The starting design is a nanobody that sits against a mostly helical face of its target, ribonuclease P protein component 2 from a Candidatus Bathyarchaeota archaeon, with CDR3 reaching to a neighbouring strand. All structures, and every verdict on whether a change helps, harms or maintains binding, are computed rather than measured.

Target: MVKLFRQRYLMFKVVCGKTLSKTEVWKAIVESFRMLLGVLGLSQANLTLIEYDEKKQVGVLRCSHKFLDAVRASLTFINQINNEKANVYSLRVSGTLKTLHEFKAKIAEKL

Starting nanobody, numbered sequentially: QVQLQESGGGSVQAGGSLTLSCAASGYTRGIIFYGWFRQAPGKENEGVAAILLRDGIITYADSVKGRFTISRDNAKDTVYLRMNSLKPEDTAIYYCASAKLPGRGGNPKVYWGQGTQVTVSS

The predicted pose of the binder on its target:
């Protein structure tokens, strides 16, 4: 089972001068990914926003492991959301949500 | 720590061809992505073509499919954009960009070239 269709979860932080909604963040991520990899790449990546904490501006994406580097790059290319200066940073990658939830709890006081 | 330098821009009549080059220098180990982007006057920056280095995935914007070809010379850390059948709407400043992954789980760093002007007259 070496060539499996494996999923990866990526926890990310949004830094912006105002609080952004889940919908605004998701649209920006999709648009950045589509700009880089097109509609075909978006279809193949199985990119999904699993959760978004609007208070902390932290979320979790899921994608095919083969497209993880493309997803990371696409987040870095984001420099605005809804005409507000914004950046999106990868915090942690994992094969499971459990690990990311534990990580989020460990860093909660730093967020 | 990574520098990108574009070349090959210029003026050409509609239907003509140009090839852009992007030379990467500095610490290029860990680059995971090269892409060509363009910005026309009054428009937002758009992705034109990209290559993901790990799996060799290549993508194009719909507006350039069949006319533009991205390629890479591994030995020289150089990426090319061959542009055929150019149209006036291809007029823009073309930028090379790359992303470098500093490690597993870390944030990639993005590097941009200065851009090269392409002007297509009708």
């Amino acid at each position: 089972m070496v060539k499996l269709f494996r999923q990866r979860y990526l926890m990310f932080k949004v830094v912006c001068g105002k609080t952004l909604s889940k919908t605004e963040v998701w649209k920006a991520i999709v648009e950045s990914f589509r700009m880089l990899l097109g509609v075909l790449g978006l279809s193949q990546a199985n990119l999904t926003l699993i959760e978004y904490d609007e208070k902390k501006q932290v979320g979790v994406l899921r994608c095919s492991h083969k497209f993880l580097d493309a997803v990371r790059a696409s987040l870095t290319f984001i420099n605005q959301i809804n005409n507000e200066k914004a950046n999106v940073y990868s915090l942690r990658v994992s094969g499971t949500l459990k690990t990311l939830h534990e990580f989020k709890a460990k860093i909660a006081e730093k967020l | 720590q990574v520098q990108l330098q574009e070349s090959g821009g210029g003026s050409v009549q509609a239907g003509g061809s140009l090839t852009l080059s992007c030379a990467a220098s500095g610490y290029t180990r860990g680059i995971i992505f090269y892409g060509w982007f363009r910005q026309a006057p009054g428009k937002e920056n758009e992705g034109v073509a990209a290559i993901l280095l790990r799996d060799g995935i290549i993508t194009y914007a719909d507006s350039v499919k069949g006319r533009f070809t991205i390629s890479r010379d591994n030995a020289k850390d150089t990426v090319y954009l061959r542009m055929n059948s150019l149209k006036p709407e291809d007029t823009a400043i073309y930028y090379c960009a790359s992303a470098k992954l500093p490690g597993r789980g870390g944030n990639p760093k993005v590097y941009w070239g200065q851009g090269t002007q392409v002007t297509v007259s009708s």

The binder's F33, F37, A97, V110 and W112 cover a largely hydrophobic patch formed by target M35, L36, T76 and F77. CDR2 lies against target L37, H65, F67 and A70, while I32 in CDR1 meets target D69. CDR3 runs over target R72 and A73 to strand residues Y89 and S90.

The first variant is L52I+L101D+G106P. Binder L52 rests on target L37 and A70, L101 lies against target R72, and G106 grazes that arginine. The modelled interface improves greatly, making this the running best. I52 adds target D69, D101 forms a salt bridge with R72, and the P106 backbone hydrogen-bonds to target Y89. Binder I32 also gains target R72 and A73. Charge pairing and a stiffer loop are plausible reasons, though their shares cannot be separated.

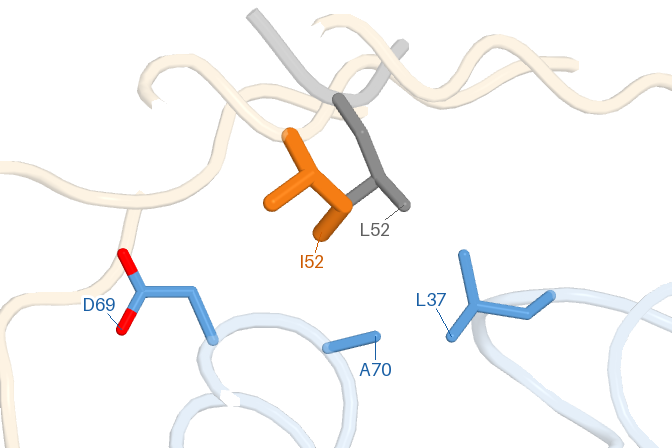
L52I beside target L37, D69 and A70, with the old side chain gray, the new one orange and target residues blue. Each close-up shows one of several predicted models, with close polar atoms joined by dashes; only those that persist from model to model count as bonds in the text.

R54S+G105F changes an arginine that now pairs with target D69, close to the like-charged target R72, and a glycine that brushes target Y89. It scores below the running best. S54 hydrogen-bonds to D69, while F105 makes little contact with Y89. The ring may cost the loop flexibility without adding useful packing.

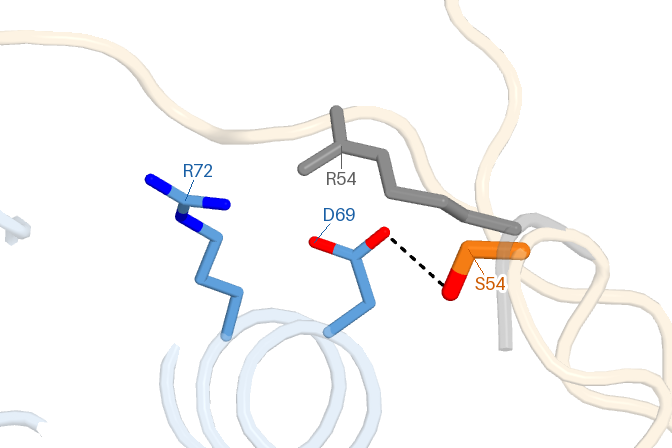
R54S with target D69 and R72.

In R54H+K100Q+P102Y, the same arginine changes along with K100, whose backbone hydrogen-bonds to target T76, and P102, which rests on target R72 and T76. The variant ranks far lower. The model cannot place it reliably, so there are no new contacts to interpret, although losing the proline may unsettle CDR3.

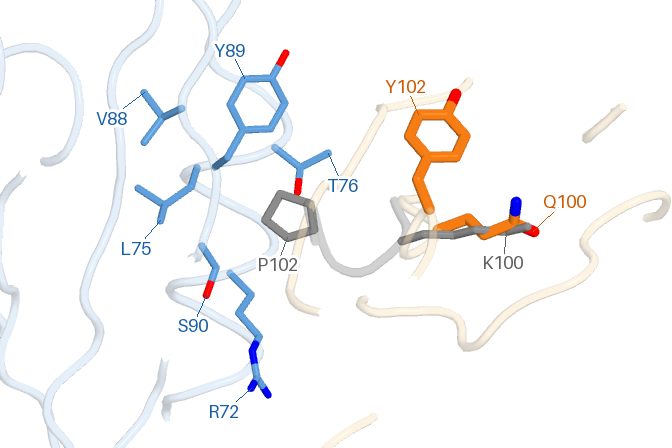
P102Y and K100Q overlaid on the earlier pose, near target R72, T76, Y89 and S90.

Next, I32R+R104L replaces the isoleucine lying against target D69, R72 and A73, and an arginine skimming target S90 and L91. By the model, it is much less likely to bind. No dependable pose emerges. An arginine at binder position 32 could pair with D69, but might also crowd the helix and repel R72.

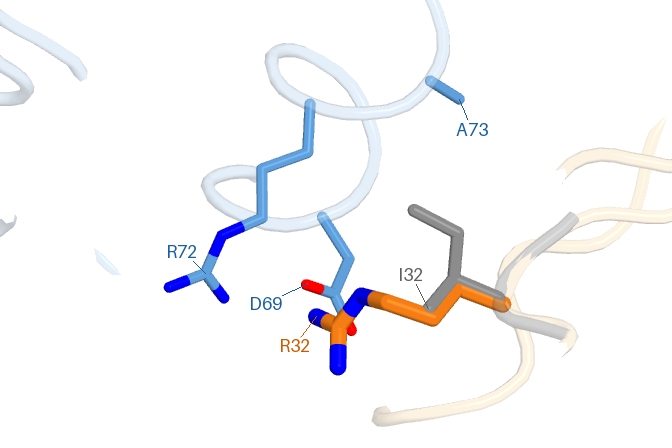
I32R overlaid on the earlier pose, with target D69, R72 and A73.

P102G+P106G+P108A removes three CDR3 prolines, which respectively lean on target R72 and T76, bond through the backbone to target Y89, and graze target N87. The modelled interface deteriorates sharply. The binder shifts, G102 keeps only a faint touch on R72, and binder I32 loses target R72 and A73. New backbone bonds form to target R72 and S90, but the loop has probably become too flexible.

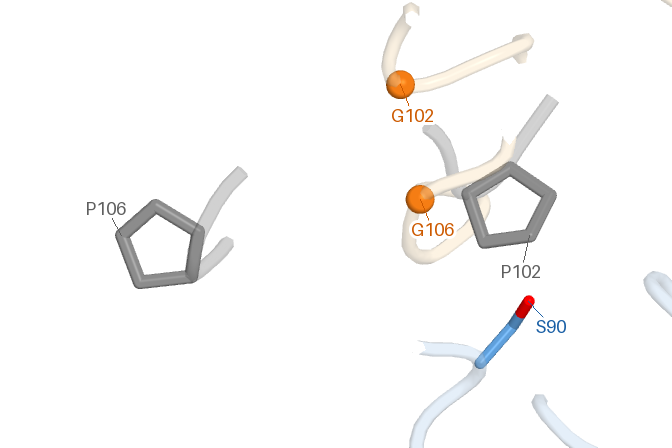
P102G and P106G near target S90, with the old binder laid onto the new pose.

G103A+G105D adds side chains to two glycines, both lightly touching target Y89, with G103 also near target S90. This scores far below the running best and yields no trustworthy placement. The turn may need backbone angles that glycine adopts most easily, or may lack room beside the strand.

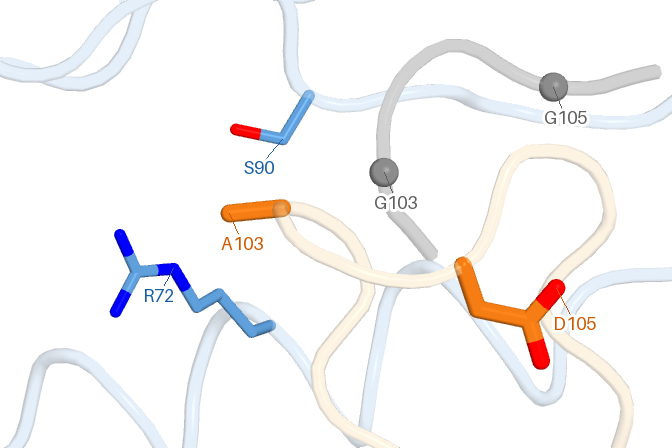
G103A and G105D overlaid on the earlier pose, with target R72 and S90.

S98K+P102L alters a serine with no stable target contact and the proline on target R72 and T76. It ranks much lower. Neither new side chain holds onto the target, the pose moves, and binder I32 again loses target R72 and A73. Hydrophobicity alone seems a poor substitute for the proline ring.

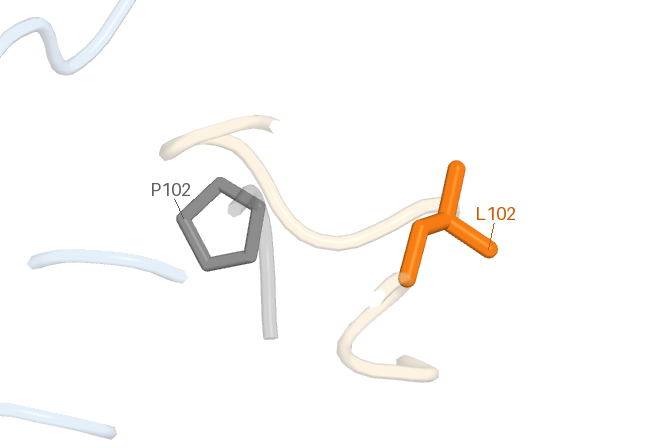
P102L with the old binder laid onto the new pose and no target residue close enough to draw.

T59Q+P102N combines a polar replacement for that proline with a mutation of the threonine on target L37. Predicted binding becomes far less likely. Q59 still meets L37, but N102 has no steady partner, and the shifted binder loses the same I32 contacts. Every replacement of P102 has fared badly, suggesting that it shapes the loop, although none was made alone.

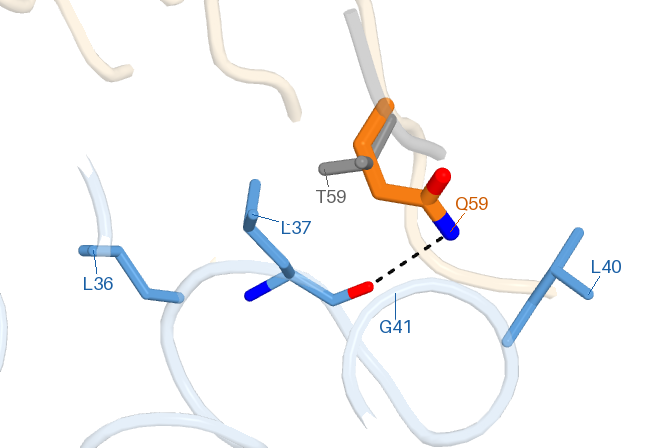
T59Q among target L36, L37, L40 and G41.

R104G+P108A changes two residues with only glancing contacts, R104 to target S90 and L91, and P108 to target N87. The variant ranks higher and becomes the running best. A108 settles on target T76, binder A99 meets target A73, and binder G105 forms a backbone-to-backbone hydrogen bond with S90. Binder D101 loses its salt bridge to target R72, and P102 its packing there. Extra freedom at these positions may let CDR3 fit the strand well enough to compensate.

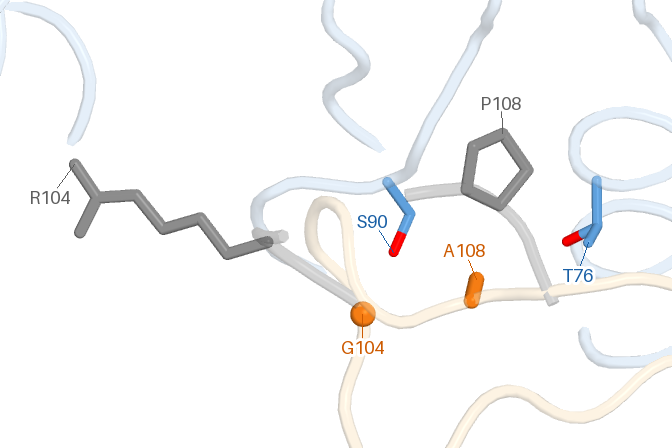
R104G and P108A with target T76 and S90, the old binder laid onto the new pose.

On that background comes D55Y+K109Q+V110L. Binder D55 lies against target K66 near the like-charged target D69, K109 brushes target T76, and V110 covers target T76 and F77. The modelled interface deteriorates. Y55 adds target H65 and L110 keeps the valine's partners, but the pose shifts, separating binder F33 from F77 and binder I32 from target R72 and A73. The larger leucine may be wedging the surfaces apart.

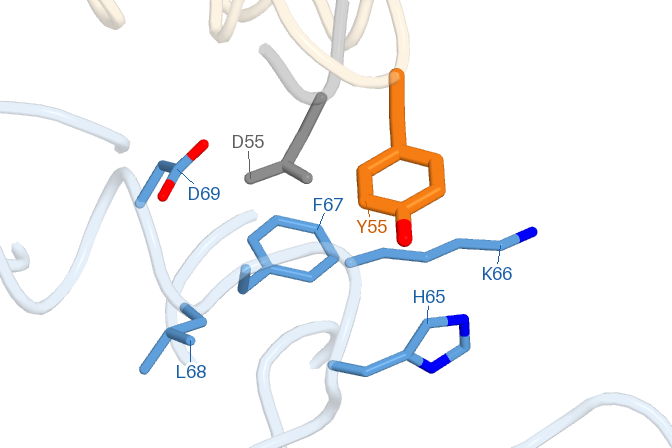
D55Y beside target H65, K66, F67, L68 and D69.

F33W+R54Y+D101E mutates the phenylalanine on target L36, A73 and F77, the arginine paired with target D69, and the aspartate now just grazing target R72 and S90. It falls far below the running best, and its position on the target is uncertain. Tryptophan may be too bulky for the patch, but no contacts are available to test that idea.

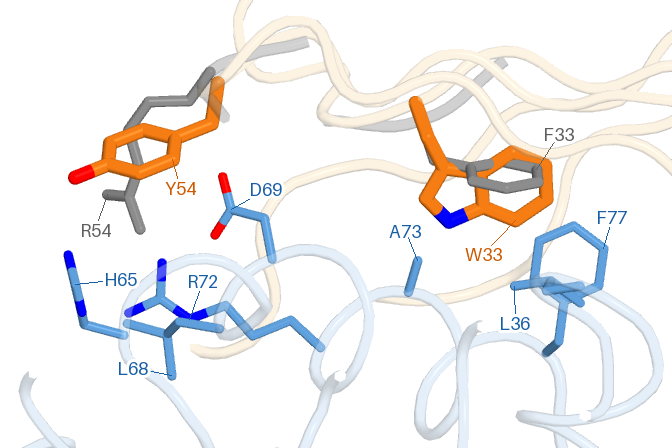
F33W and R54Y overlaid on the earlier pose, near target L36, D69, R72, A73 and F77.

I32Y+F33Y+K109L puts tyrosines at the CDR1 positions that together cover target L36, D69, R72, A73 and F77, and replaces the lysine near target T76. The result ranks far lower. Y32 hydrogen-bonds to the D69 backbone but loses R72, Y33 loses A73, and L109 makes no lasting contact. The bond from binder G105 to target S90 also goes. Larger, more polar side chains probably fit poorly against this helix.

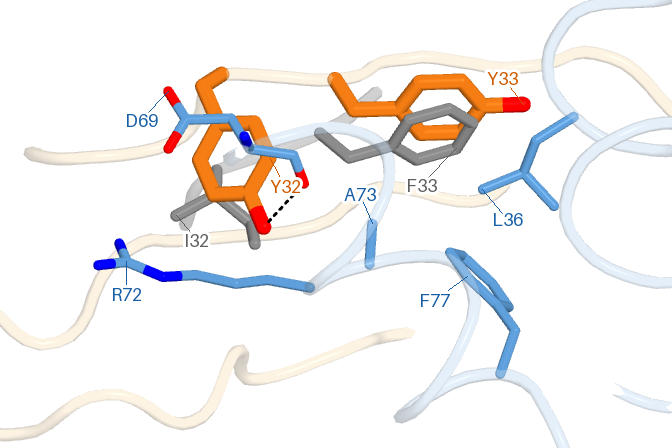
I32Y and F33Y with target L36, D69, R72, A73 and F77.

I32V+D55S+T59P shortens the isoleucine on target D69, R72 and A73, and changes the residues resting on target K66 and L37. The model finds it much less likely to bind. V32 reaches only D69, while S55 bonds to the K66 backbone and P59 stays on L37. Lost helix packing could be responsible, as could a proline distorting the binder's strand.

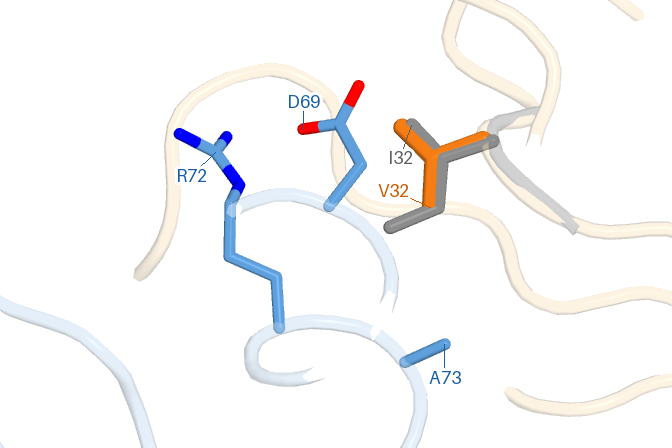
I32V against target D69, R72 and A73.

With I57V+G105T, the mutations fall on the isoleucine against target F67 and the glycine bonded to target S90. This scores below the running best. V57 retains F67, whereas T105 gives up the backbone bond and merely skims target Y89. A branched side chain likely suits this turn less well than glycine.

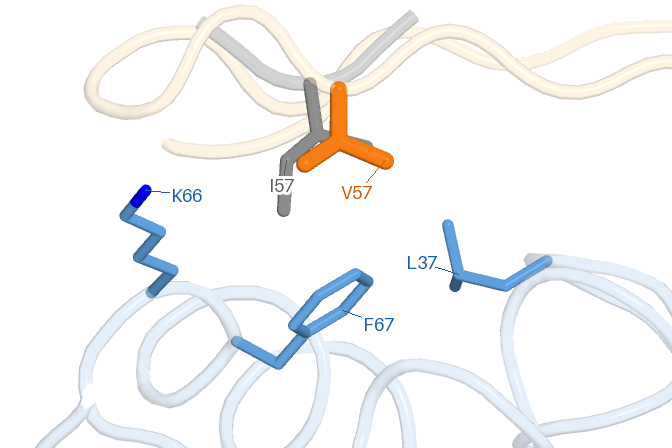
I57V near target L37, K66 and F67.

R54S+D55E revisits the arginine bridging to target D69 and the aspartate on target K66. The ranking is essentially unchanged, and the running best is kept. S54 hydrogen-bonds to D69 and E55 remains on K66. Losing the salt bridge may be offset by relieving repulsion from target R72, which hints that G105F was the liability when it accompanied R54S.

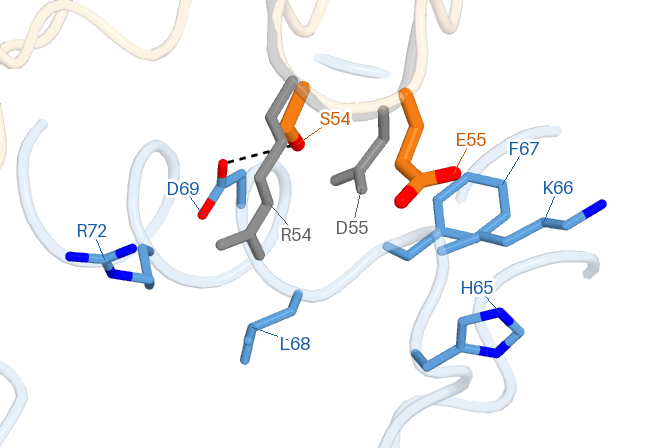
R54S and D55E with target H65, K66, D69 and R72.

D55Y+A99V changes that same aspartate, close to target D69, and the alanine on target A73. The modelled interface improves, and both mutations are carried forward. Y55 lies against target H65 and K66, while V99 spans target A73, T76 and F77. Valine plausibly fills spare hydrophobic space as tyrosine removes a charge repulsion. Since D55Y also appeared in a lower-ranked variant, its own contribution is uncertain.

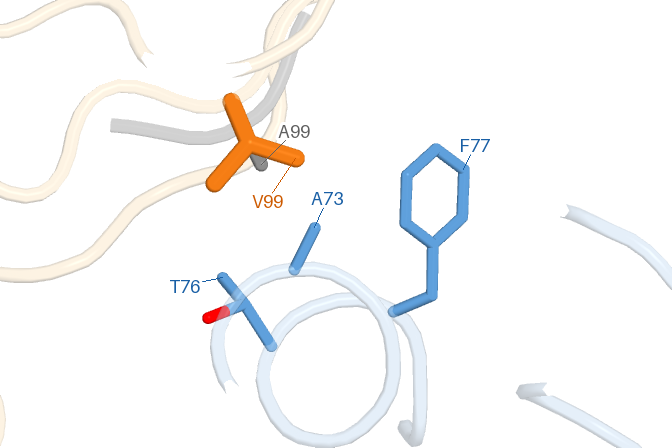
A99V against target A73, T76 and F77.

F33L+A97Q+D101L replaces the ring on target L36, A73 and F77, an alanine at the edge of F77, and the aspartate, which in this running best again bridges to target R72. It scores far lower. In a shifted pose, L33 keeps only L36, Q97 hardly engages, and L101 meets R72 without pairing its charge. Thinner hydrophobic cover and the lost salt bridge may both matter.

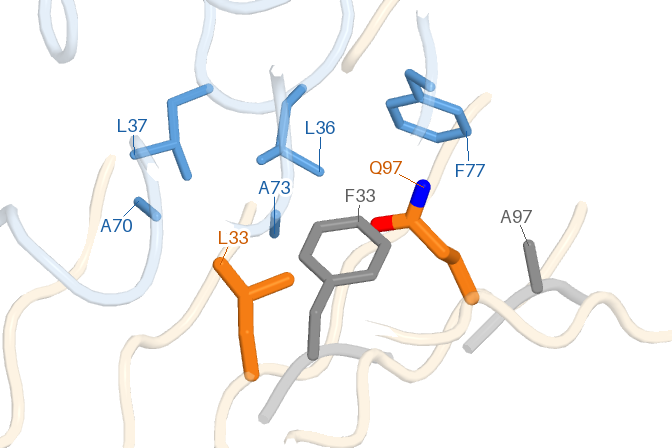
F33L and A97Q among target L36, L37, A70, A73 and F77.

I32M+T59N+G105R changes the isoleucine on target D69 and A73, the threonine that touches target L37 and bonds to the backbone of target L36, and the glycine bonded to target S90. It ranks about level and is not adopted. M32 adds target R72, N59 preserves the threonine's contacts, and R105 loses its hold on the strand. A gain on the helix may balance that loss.

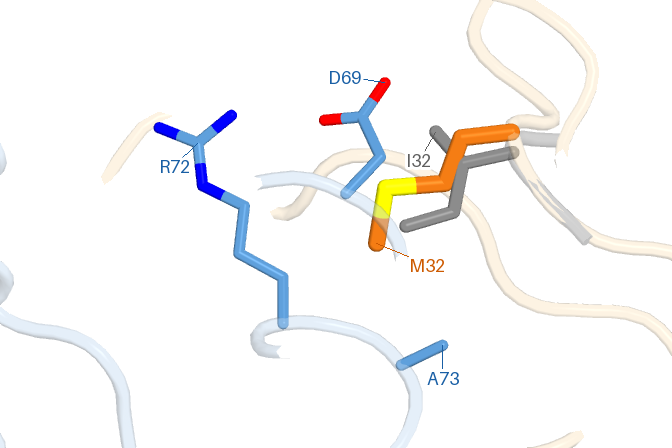
I32M with target D69, R72 and A73.

The best design overall carries L52I+D55Y+A99V+L101D+R104G+G106P+P108A. It ranks far above the start, and its interface is predicted with confidence.

Final sequence: QVQLQESGGGSVQAGGSLTLSCAASGYTRGIIFYGWFRQAPGKENEGVAAIILRYGIITYADSVKGRFTISRDNAKDTVYLRMNSLKPEDTAIYYCASVKDPGGGPNAKVYWGQGTQVTVSS

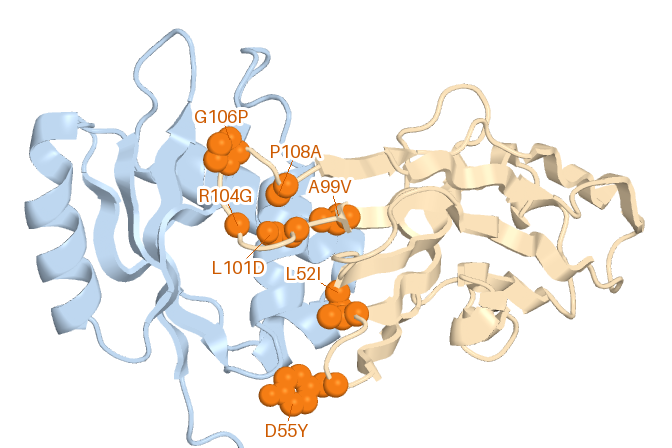
The final complex, with the target pale blue, the binder pale orange and side chains that differ from the start as orange spheres.

The predictions favor a binder that covers target L36, A73, T76 and F77 with closely fitted hydrophobic side chains: aromatic F33, F37 and W112, and compact V99, A108 and V110. Binder position 32 suits isoleucine, or perhaps methionine, against target D69 and A73. In CDR2, I52, Y55 and I57 cover the target stretch from H65 to A70, while a small polar residue at 59 can bond to the backbone of target L36.

In CDR3, the favored combination has aspartate at 101 near target R72, though that salt bridge is neither essential nor sufficient. P102 and P106 flank a glycine turn that offers its backbone to target S90. The changes to avoid, all judged in combination with others, are replacing binder P102 or F33, putting arginine, tyrosine or valine at 32, and adding side chains to the turn without a compensating contact elsewhere.